# Designing a minibinder against a Flavobacteriales carrier domain

A phenylalanine, just after an aspartate and a serine at the start of a helix, marks this site on a carrier domain-containing protein from a Flavobacteriales bacterium. A 93-residue minibinder faces it, mainly with its second and third helices. All structures and binding outcomes here come from computation, not experiment.

Target: MSLNEVTLRERVRAALAPRLAEMGLTQADVGDGMSLTQSGVLDSFALMELIGGLEQALGVELDFEAIEPERITTVKGLASAFAQALAA

Starting binder: SRARRLRRELLRVIRRLEEVTDLARALFPFFSEKSQRRIKRFWFAYELVRRELRRLLENPEKVSERLYEYWIEKIEELIEQMIRVIEEDLEEQ

In silico complex, binder last:
Amino acid sequence: MSLNEVTLRERVRAALAPRLAEMGLTQADVGDGMSLTQSGVLDSFALMELIGGLEQALGVELDFEAIEPERITTVKGLASAFAQALAA
Amino acid sequence: SRARRLRRELLRVIRRLEEVTDLARALFPFFSEKSQRRIKRFWFAYELVRRELRRLLENPEKVSERLYEYWIEKIEELIEQMIRVIEEDLEEQ
């Protein structure tokens, strides 16, 4: 795992923090490979909103033609997707 | 019942979303690059929504009235957002 990807996982987790607080959860309750949608942490609309906030904060837009839907439902997958977008 | 009525309304808004998506697809080659990127984002959101709704509707008896109302509202918002992109692109050109 690259150093950039470690930082990006931290950014994704920071973005999740308000939702986790609403649910009474902590960061420890969310594994890097846990599906955020199947677990109920985020629905599809909340996920797209989170992605939009990350895009704005990082100054990059994801290429949604190149991204499989199931890839971006985890902290790990989101961090990887943004790492690729930033390296382009 | 109210749940059955809400389920029919949900199916109706899903069909409207499909129609707007089809319109955006037909117009896509004529959109600006900026508008194309915005539409691709909505198409991706539509794919996620469609998968989630398919799972939801496989067990309609487990779907609360509040959950039907939530999905109807969110899909209507998505439709409005897509229409806004189409309208803004036409005004810019």

Each step makes substitutions in the binder and is compared with the running best, initially the starting design.

## The face from Ser44 to Ile72 of the target

Problem 1. What is the net effect on binding of phenylalanine 44 to valine, glutamate 52 to aspartate and tryptophan 71 to tyrosine?

Solution. A predicted net gain, making this the running best. Binder Phe44 spreads across target Met48, Phe64, Ile67, Glu68, Pro69 and Ile72, whereas valine keeps just Phe64 and Ile72. Binder Asp52 preserves the hydrogen bonds to target Ser44, and binder Tyr71 still rests on target Phe45. Smaller side chains may let the helices seat more comfortably, though no single substitution can take the credit.

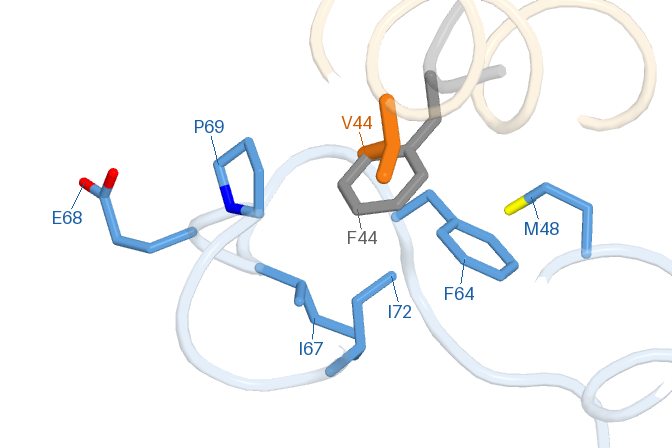
Phenylalanine 44 to valine near target Met48, Phe64 and Ile72, with the old side chain gray, the new one orange and target residues blue. Each close-up shows one of several predicted models, with close polar atoms joined by dashes; the discussion ignores those that don't recur across predictions.

Problem 2. Do alanine 45 to valine, leucine 48 to phenylalanine and arginine 55 to asparagine favour binding or disfavour it?

Solution. They strongly disfavour it in the model. Binder Val45 keeps alanine's contact with target Met48, but binder Asn55 loses arginine's contact with target Gln38. Binder Phe48 touches more of the target, including Leu47, Ile72 and Thr73, yet lacks leucine's backbone hydrogen bond to target Ser44. A larger footprint need not mean a better fit.

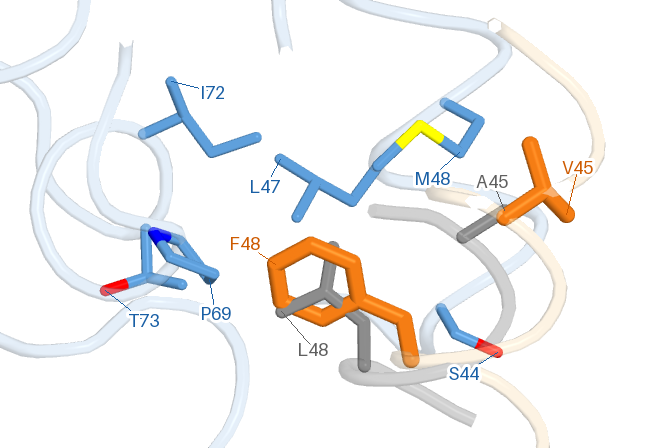
Leucine 48 to phenylalanine and alanine 45 to valine, with target Ser44, Met48 and Pro69.

Problem 3. Suppose we introduce lysine 40 to methionine, valine 44 to tyrosine and valine 49 to tryptophan. What happens to binding?

Solution. Predicted binding falls sharply, and the binder cannot be placed reliably. Methionine cannot form lysine's salt bridge with target Glu65. Large rings replace the valines lying against target Phe64, Ile72 and Phe45, so crowding is plausible, though unconfirmed.

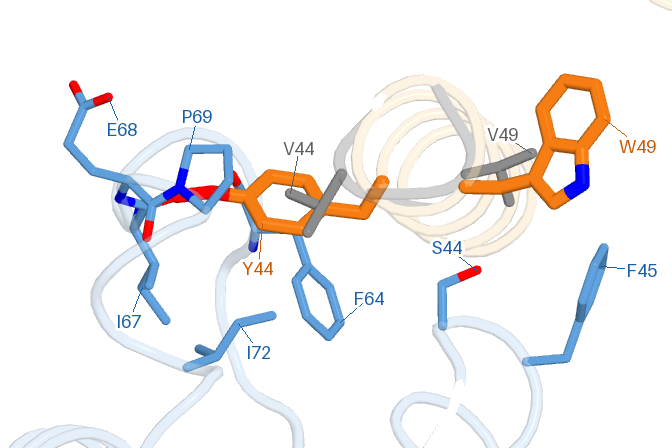
Valine 44 to tyrosine and valine 49 to tryptophan, with target Phe45, Phe64 and Ile72.

Problem 4. What is the effect on binding of valine 49 to glutamate and aspartate 52 to tyrosine?

Solution. Negative, and heavily so by prediction, with no trustworthy bound arrangement. A charge replaces the hydrophobic contact with target Phe45, and a bulky ring replaces the short carboxylate bonded to target Ser44. Either could be responsible.

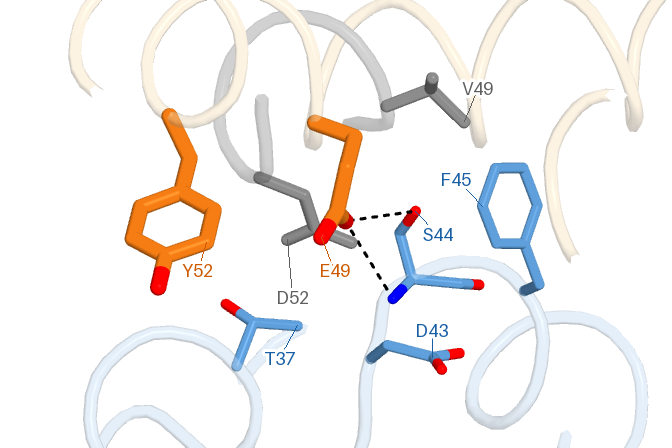
Valine 49 to glutamate and aspartate 52 to tyrosine, with target Asp43, Ser44 and Phe45.

## Around target Phe45, Met48 and Glu65

Problem 5. What net effect follows from lysine 40 to histidine, alanine 45 to tyrosine and valine 49 to leucine?

Solution. Essentially none is predicted, and the running best stands. Binder His40 gives up the salt bridge to target Glu65, but both it and binder Tyr45 reach target Phe64. Binder Leu49 stays on target Phe45, joined by binder Ile75, while binder Leu48 loses its backbone hydrogen bond. Added packing may offset the lost polar contacts.

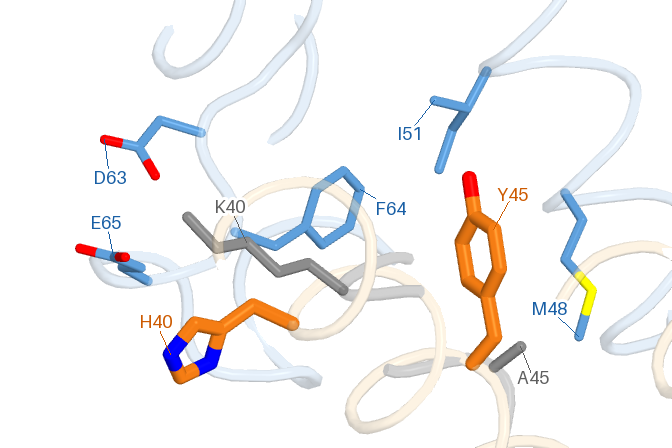
Lysine 40 to histidine and alanine 45 to tyrosine, with target Met48, Phe64 and Glu65.

Problem 6. Is binding favoured or disfavoured by alanine 45 to lysine, lysine 74 to glutamine and isoleucine 75 to threonine?

Solution. Strongly disfavoured, according to the calculation. Binder Lys45 sets a charged side chain against hydrophobic target Met48, probably a poor match. Binder Gln74 still touches target Phe45 but loses the salt bridge to target Glu49, and binder position 75 remains marginal. The backbone hydrogen bond from binder Leu48 also disappears.

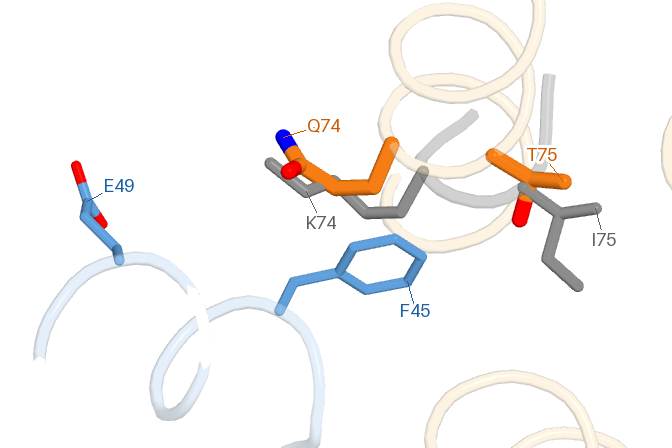
Lysine 74 to glutamine and isoleucine 75 to threonine, with target Phe45 and Glu49.

Problem 7. What happens to binding with lysine 40 to tyrosine and leucine 48 to tyrosine?

Solution. It is predicted to drop steeply. Binder Tyr40 trades the salt bridge for packing on target Phe64, as histidine did without net harm. Binder Tyr48 gains a hydrogen bond to the backbone of target Pro69 but loses the one to target Ser44. Binder Asp52 now lies near target Asp43, suggesting that a shifted fit brings like charges together.

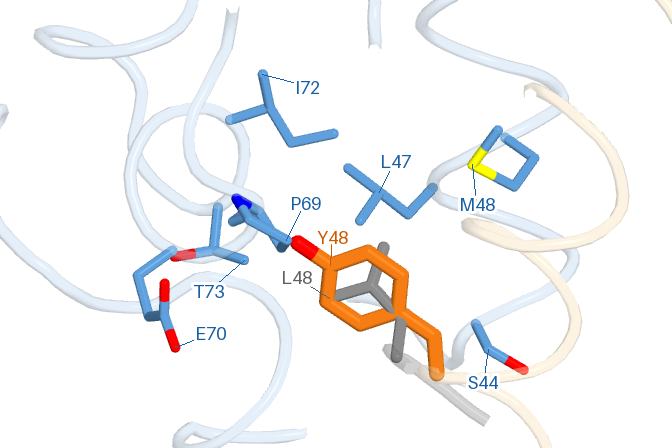
Leucine 48 to tyrosine, with target Ser44, Pro69 and Thr73.

Problem 8. How do lysine 40 to alanine and alanine 45 to leucine affect binding?

Solution. Positively, by a large predicted margin, and both are carried forward in the new running best. Where alanine touches only target Met48, binder Leu45 also meets target Ser44 and Phe45. Binder Ala40 lies against target Phe64 and Glu65, and binder Leu48 gains target Ile72. Snug hydrophobic packing seems to outweigh losing the salt bridges to target Glu65 and Glu49, although the two substitutions are not separated.

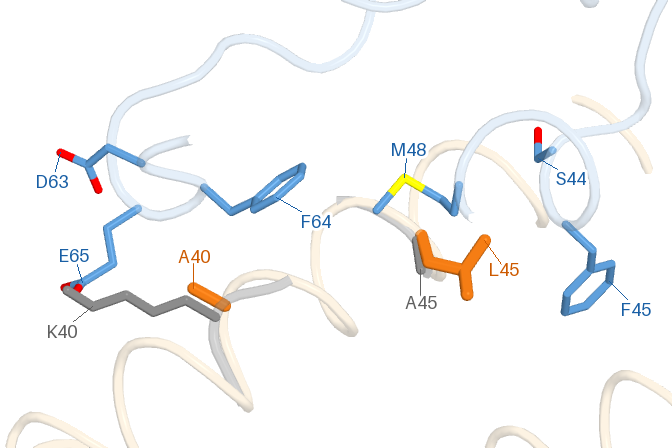
Lysine 40 to alanine and alanine 45 to leucine, with target Phe45, Met48, Phe64 and Glu65.

## The rim near target Pro69 and Glu70, and beyond

Problem 9. What is the net effect of threonine 21 to alanine, glutamine 36 to lysine and glutamate 47 to alanine?

Solution. No appreciable computed effect, so none is kept. Binder position 21 has no lasting target contact, and position 36 only grazes target Glu65 with either side chain. Binder Ala47 settles against target Pro69, and binder Lys74 regains its salt bridge to target Glu49, without evident benefit.

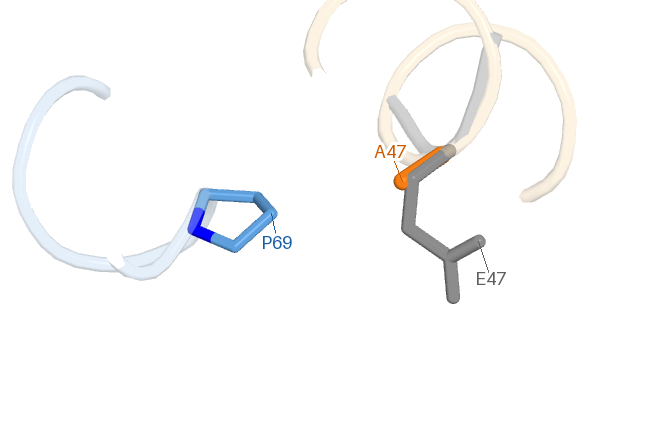
Glutamate 47 to alanine beside target Pro69.

Problem 10. Do arginine 51 to alanine and tyrosine 68 to phenylalanine favour binding or disfavour it?

Solution. Neither, the prediction suggests. Alanine removes the salt bridge from binder Arg51 to target Glu70, while binder position 68 stays out of steady contact. The bridge may contribute little because water competes well for charges at an interface's edge.

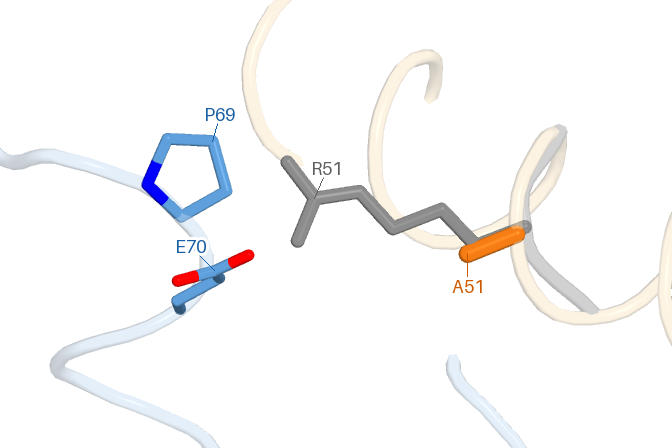
Arginine 51 to alanine, with target Pro69 and Glu70.

Problem 11. Suppose we introduce glutamate 33 to proline, glutamate 65 to proline and glutamine 81 to alanine. What happens to binding?

Solution. Modelled binding stays put. None of these binder positions holds a contact with the target, before or after. Proline can disrupt helices, but these two lie near helix starts, where it is often tolerated.

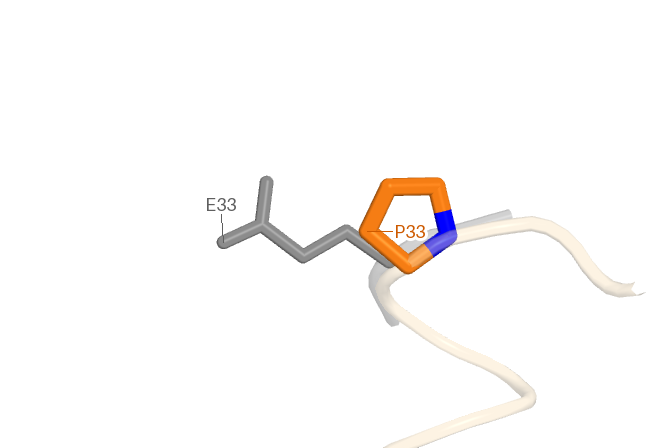
Glutamate 33 to proline, with no target residue close enough to draw.

## Between target Ser44 and Pro69, and the flanking contacts

Problem 12. What is the effect of phenylalanine 28 to leucine, leucine 45 to serine and leucine 48 to arginine?

Solution. Negative: the predicted loss is large, and no dependable complex emerges. Binder Phe28 only brushes target Glu65, but the two leucines cover target Phe45, Met48, Pro69 and Ile72. A small polar group and a long charged one probably suit that nonpolar surface badly.

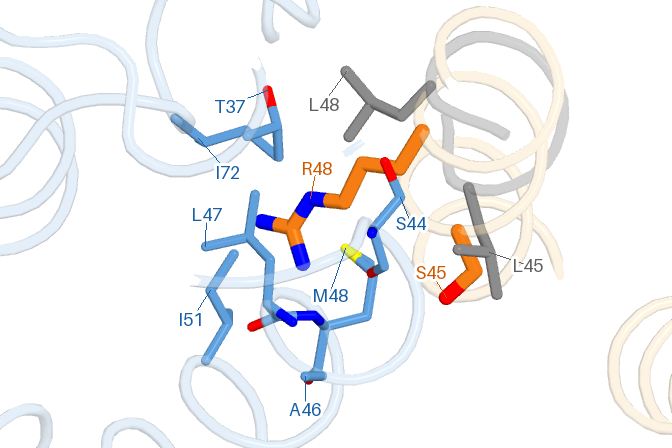
Leucine 48 to arginine and leucine 45 to serine, laid onto the earlier design's pose near target Ser44, Met48 and Ile72.

Problem 13. What net effect comes from glutamate 47 to valine, leucine 48 to tyrosine and lysine 74 to glutamine?

Solution. A predicted net loss. Binder Val47 packs against target Pro69, and binder Gln74 stays on target Phe45. Binder Tyr48 keeps the backbone hydrogen bond to target Ser44 this time and adds one to target Pro69, but leaves target Ile72. Binder Arg55 and Leu78 lose target Gln38 and Phe45 respectively, so the ring may be displacing contacts elsewhere.

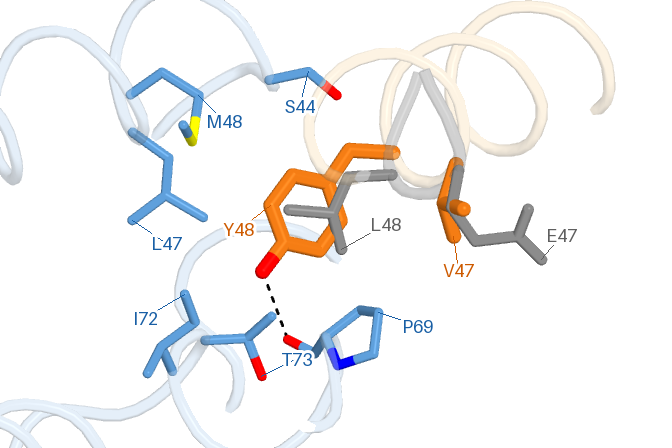
Leucine 48 to tyrosine and glutamate 47 to valine, with target Ser44, Pro69 and Ile72.

Problem 14. Is binding favoured or disfavoured by arginine 41 to lysine, leucine 48 to phenylalanine and tyrosine 71 to glutamine?

Solution. Heavily disfavoured in the model. Binder Lys41 loses the salt bridge to target Glu55, and binder Phe48 again lacks the bond to target Ser44. Binder Gln71 scarcely reaches target Phe45, which also loses binder Leu78. Uncovering that target ring probably adds to the cost, despite a regained salt bridge to target Glu49.

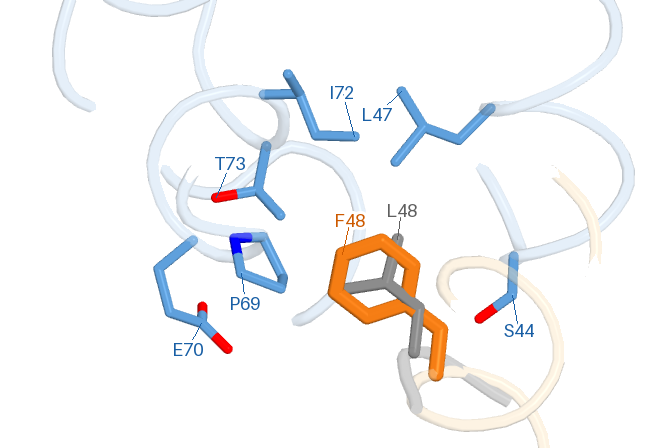
Leucine 48 to phenylalanine, with target Ser44, Pro69, Ile72 and Thr73.

Problem 15. What happens to binding with leucine 48 to serine and valine 49 to histidine?

Solution. Predicted binding decreases greatly, leaving the binder's position uncertain. Both substitutions make hydrophobic side chains polar, presumably sacrificing packing on target Pro69 and Ile72 on one side and target Phe45 on the other.

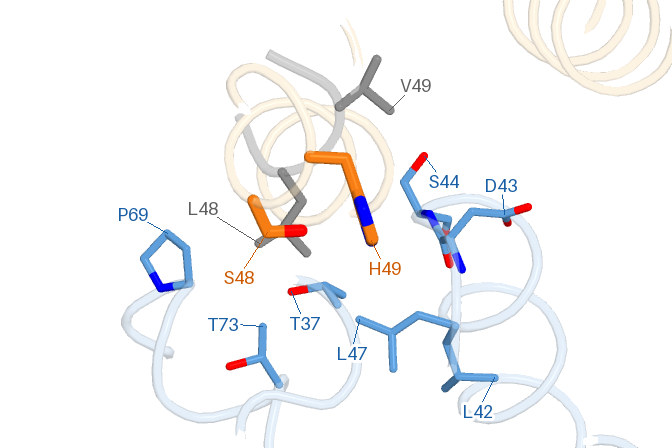
Leucine 48 to serine and valine 49 to histidine, with target Ser44, Leu47 and Pro69.

Problem 16. How do leucine 48 to isoleucine and tyrosine 70 to tryptophan affect binding?

Solution. Negatively, with a large computed loss. Binder Ile48 loses target Pro69 and the backbone hydrogen bond to target Ser44. Binder Trp70 reaches target Phe45 but drops tyrosine's hydrogen bond to target Asp43. Binder Asp52 also loses its bond to the backbone of target Ser44, and binder Tyr71 leaves target Phe45. Even conservative substitutions can apparently unsettle this network.

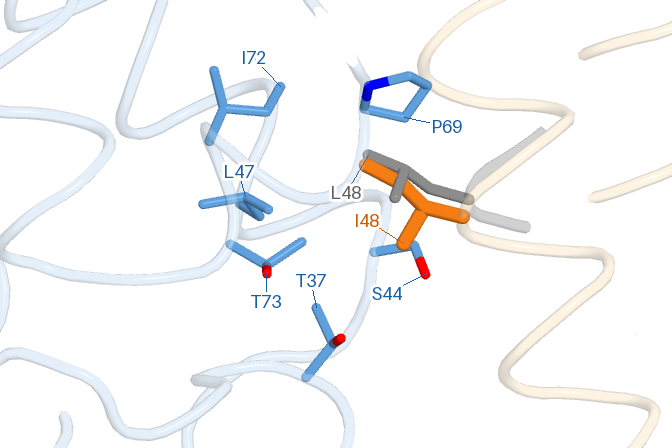
Leucine 48 to isoleucine, with target Ser44, Pro69 and Ile72.

Problem 17. What is the net effect of arginine 41 to tyrosine and leucine 78 to phenylalanine?

Solution. Little or none is predicted, so the running best stays. Binder Tyr41 keeps target Phe64 and exchanges the salt bridge to target Glu55 for packing on target Met48, which binder Val44 now touches too. Binder Phe78 remains on target Phe45. The extra packing may balance the lost bridge and the approach of binder Asp52 to like-charged target Asp43.

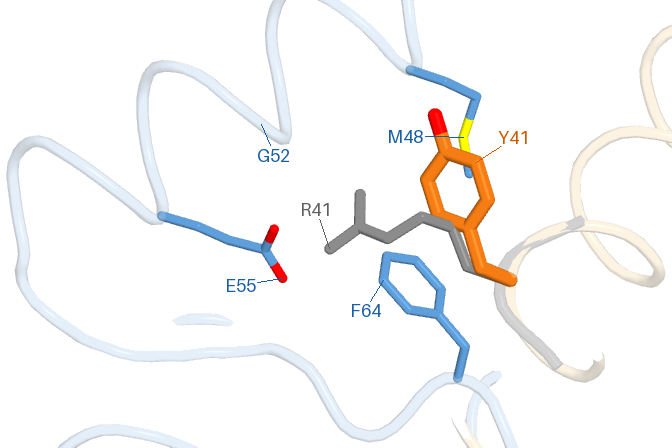
Arginine 41 to tyrosine, with target Met48, Glu55 and Phe64.

## What this target wants from a binder

The overall best comes from step 8 and is predicted to bind far better than the start, with a confidently modelled interface. It carries Val44, Asp52 and Tyr71 from step 1, plus Ala40 and Leu45.

Final binder: SRARRLRRELLRVIRRLEEVTDLARALFPFFSEKSQRRIARFWVLYELVRRDLRRLLENPEKVSERLYEYYIEKIEELIEQMIRVIEEDLEEQ

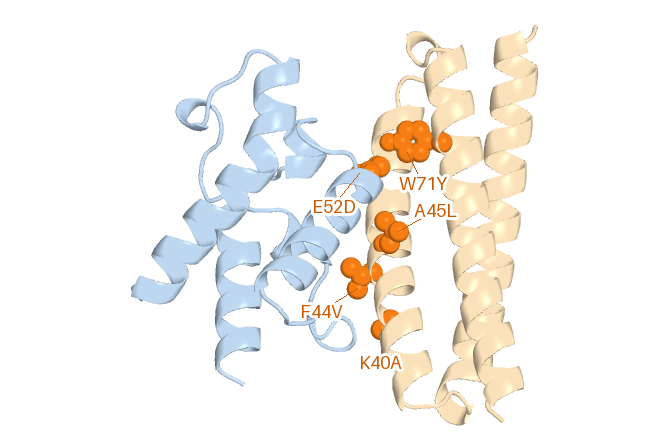
The final complex, with the target pale blue, the binder pale orange and side chains that differ from the start as orange spheres.

The predictions favour a compact hydrophobic face on the binder's second helix: Ala40 and Val44 against target Phe64, Leu45 against target Phe45 and Met48, and Leu48 against target Pro69 and Ile72. Every variant replacing binder Leu48 fares worse, though each carries other substitutions too.

Target Phe45 appears best surrounded by a modest aliphatic residue at binder position 49, an aromatic at 71, a hydrophobic residue at 78 and the long chain of Lys74. Beside this cluster, the models favour keeping the hydrogen bonds from binder Asp52 and the Leu48 backbone to target Ser44, and from binder Tyr70 to target Asp43.

Peripheral salt bridges look negotiable. The predictions argue against charged or small polar side chains at binder positions 45, 48 and 49, and against large rings at 44, 48, 49 and 52.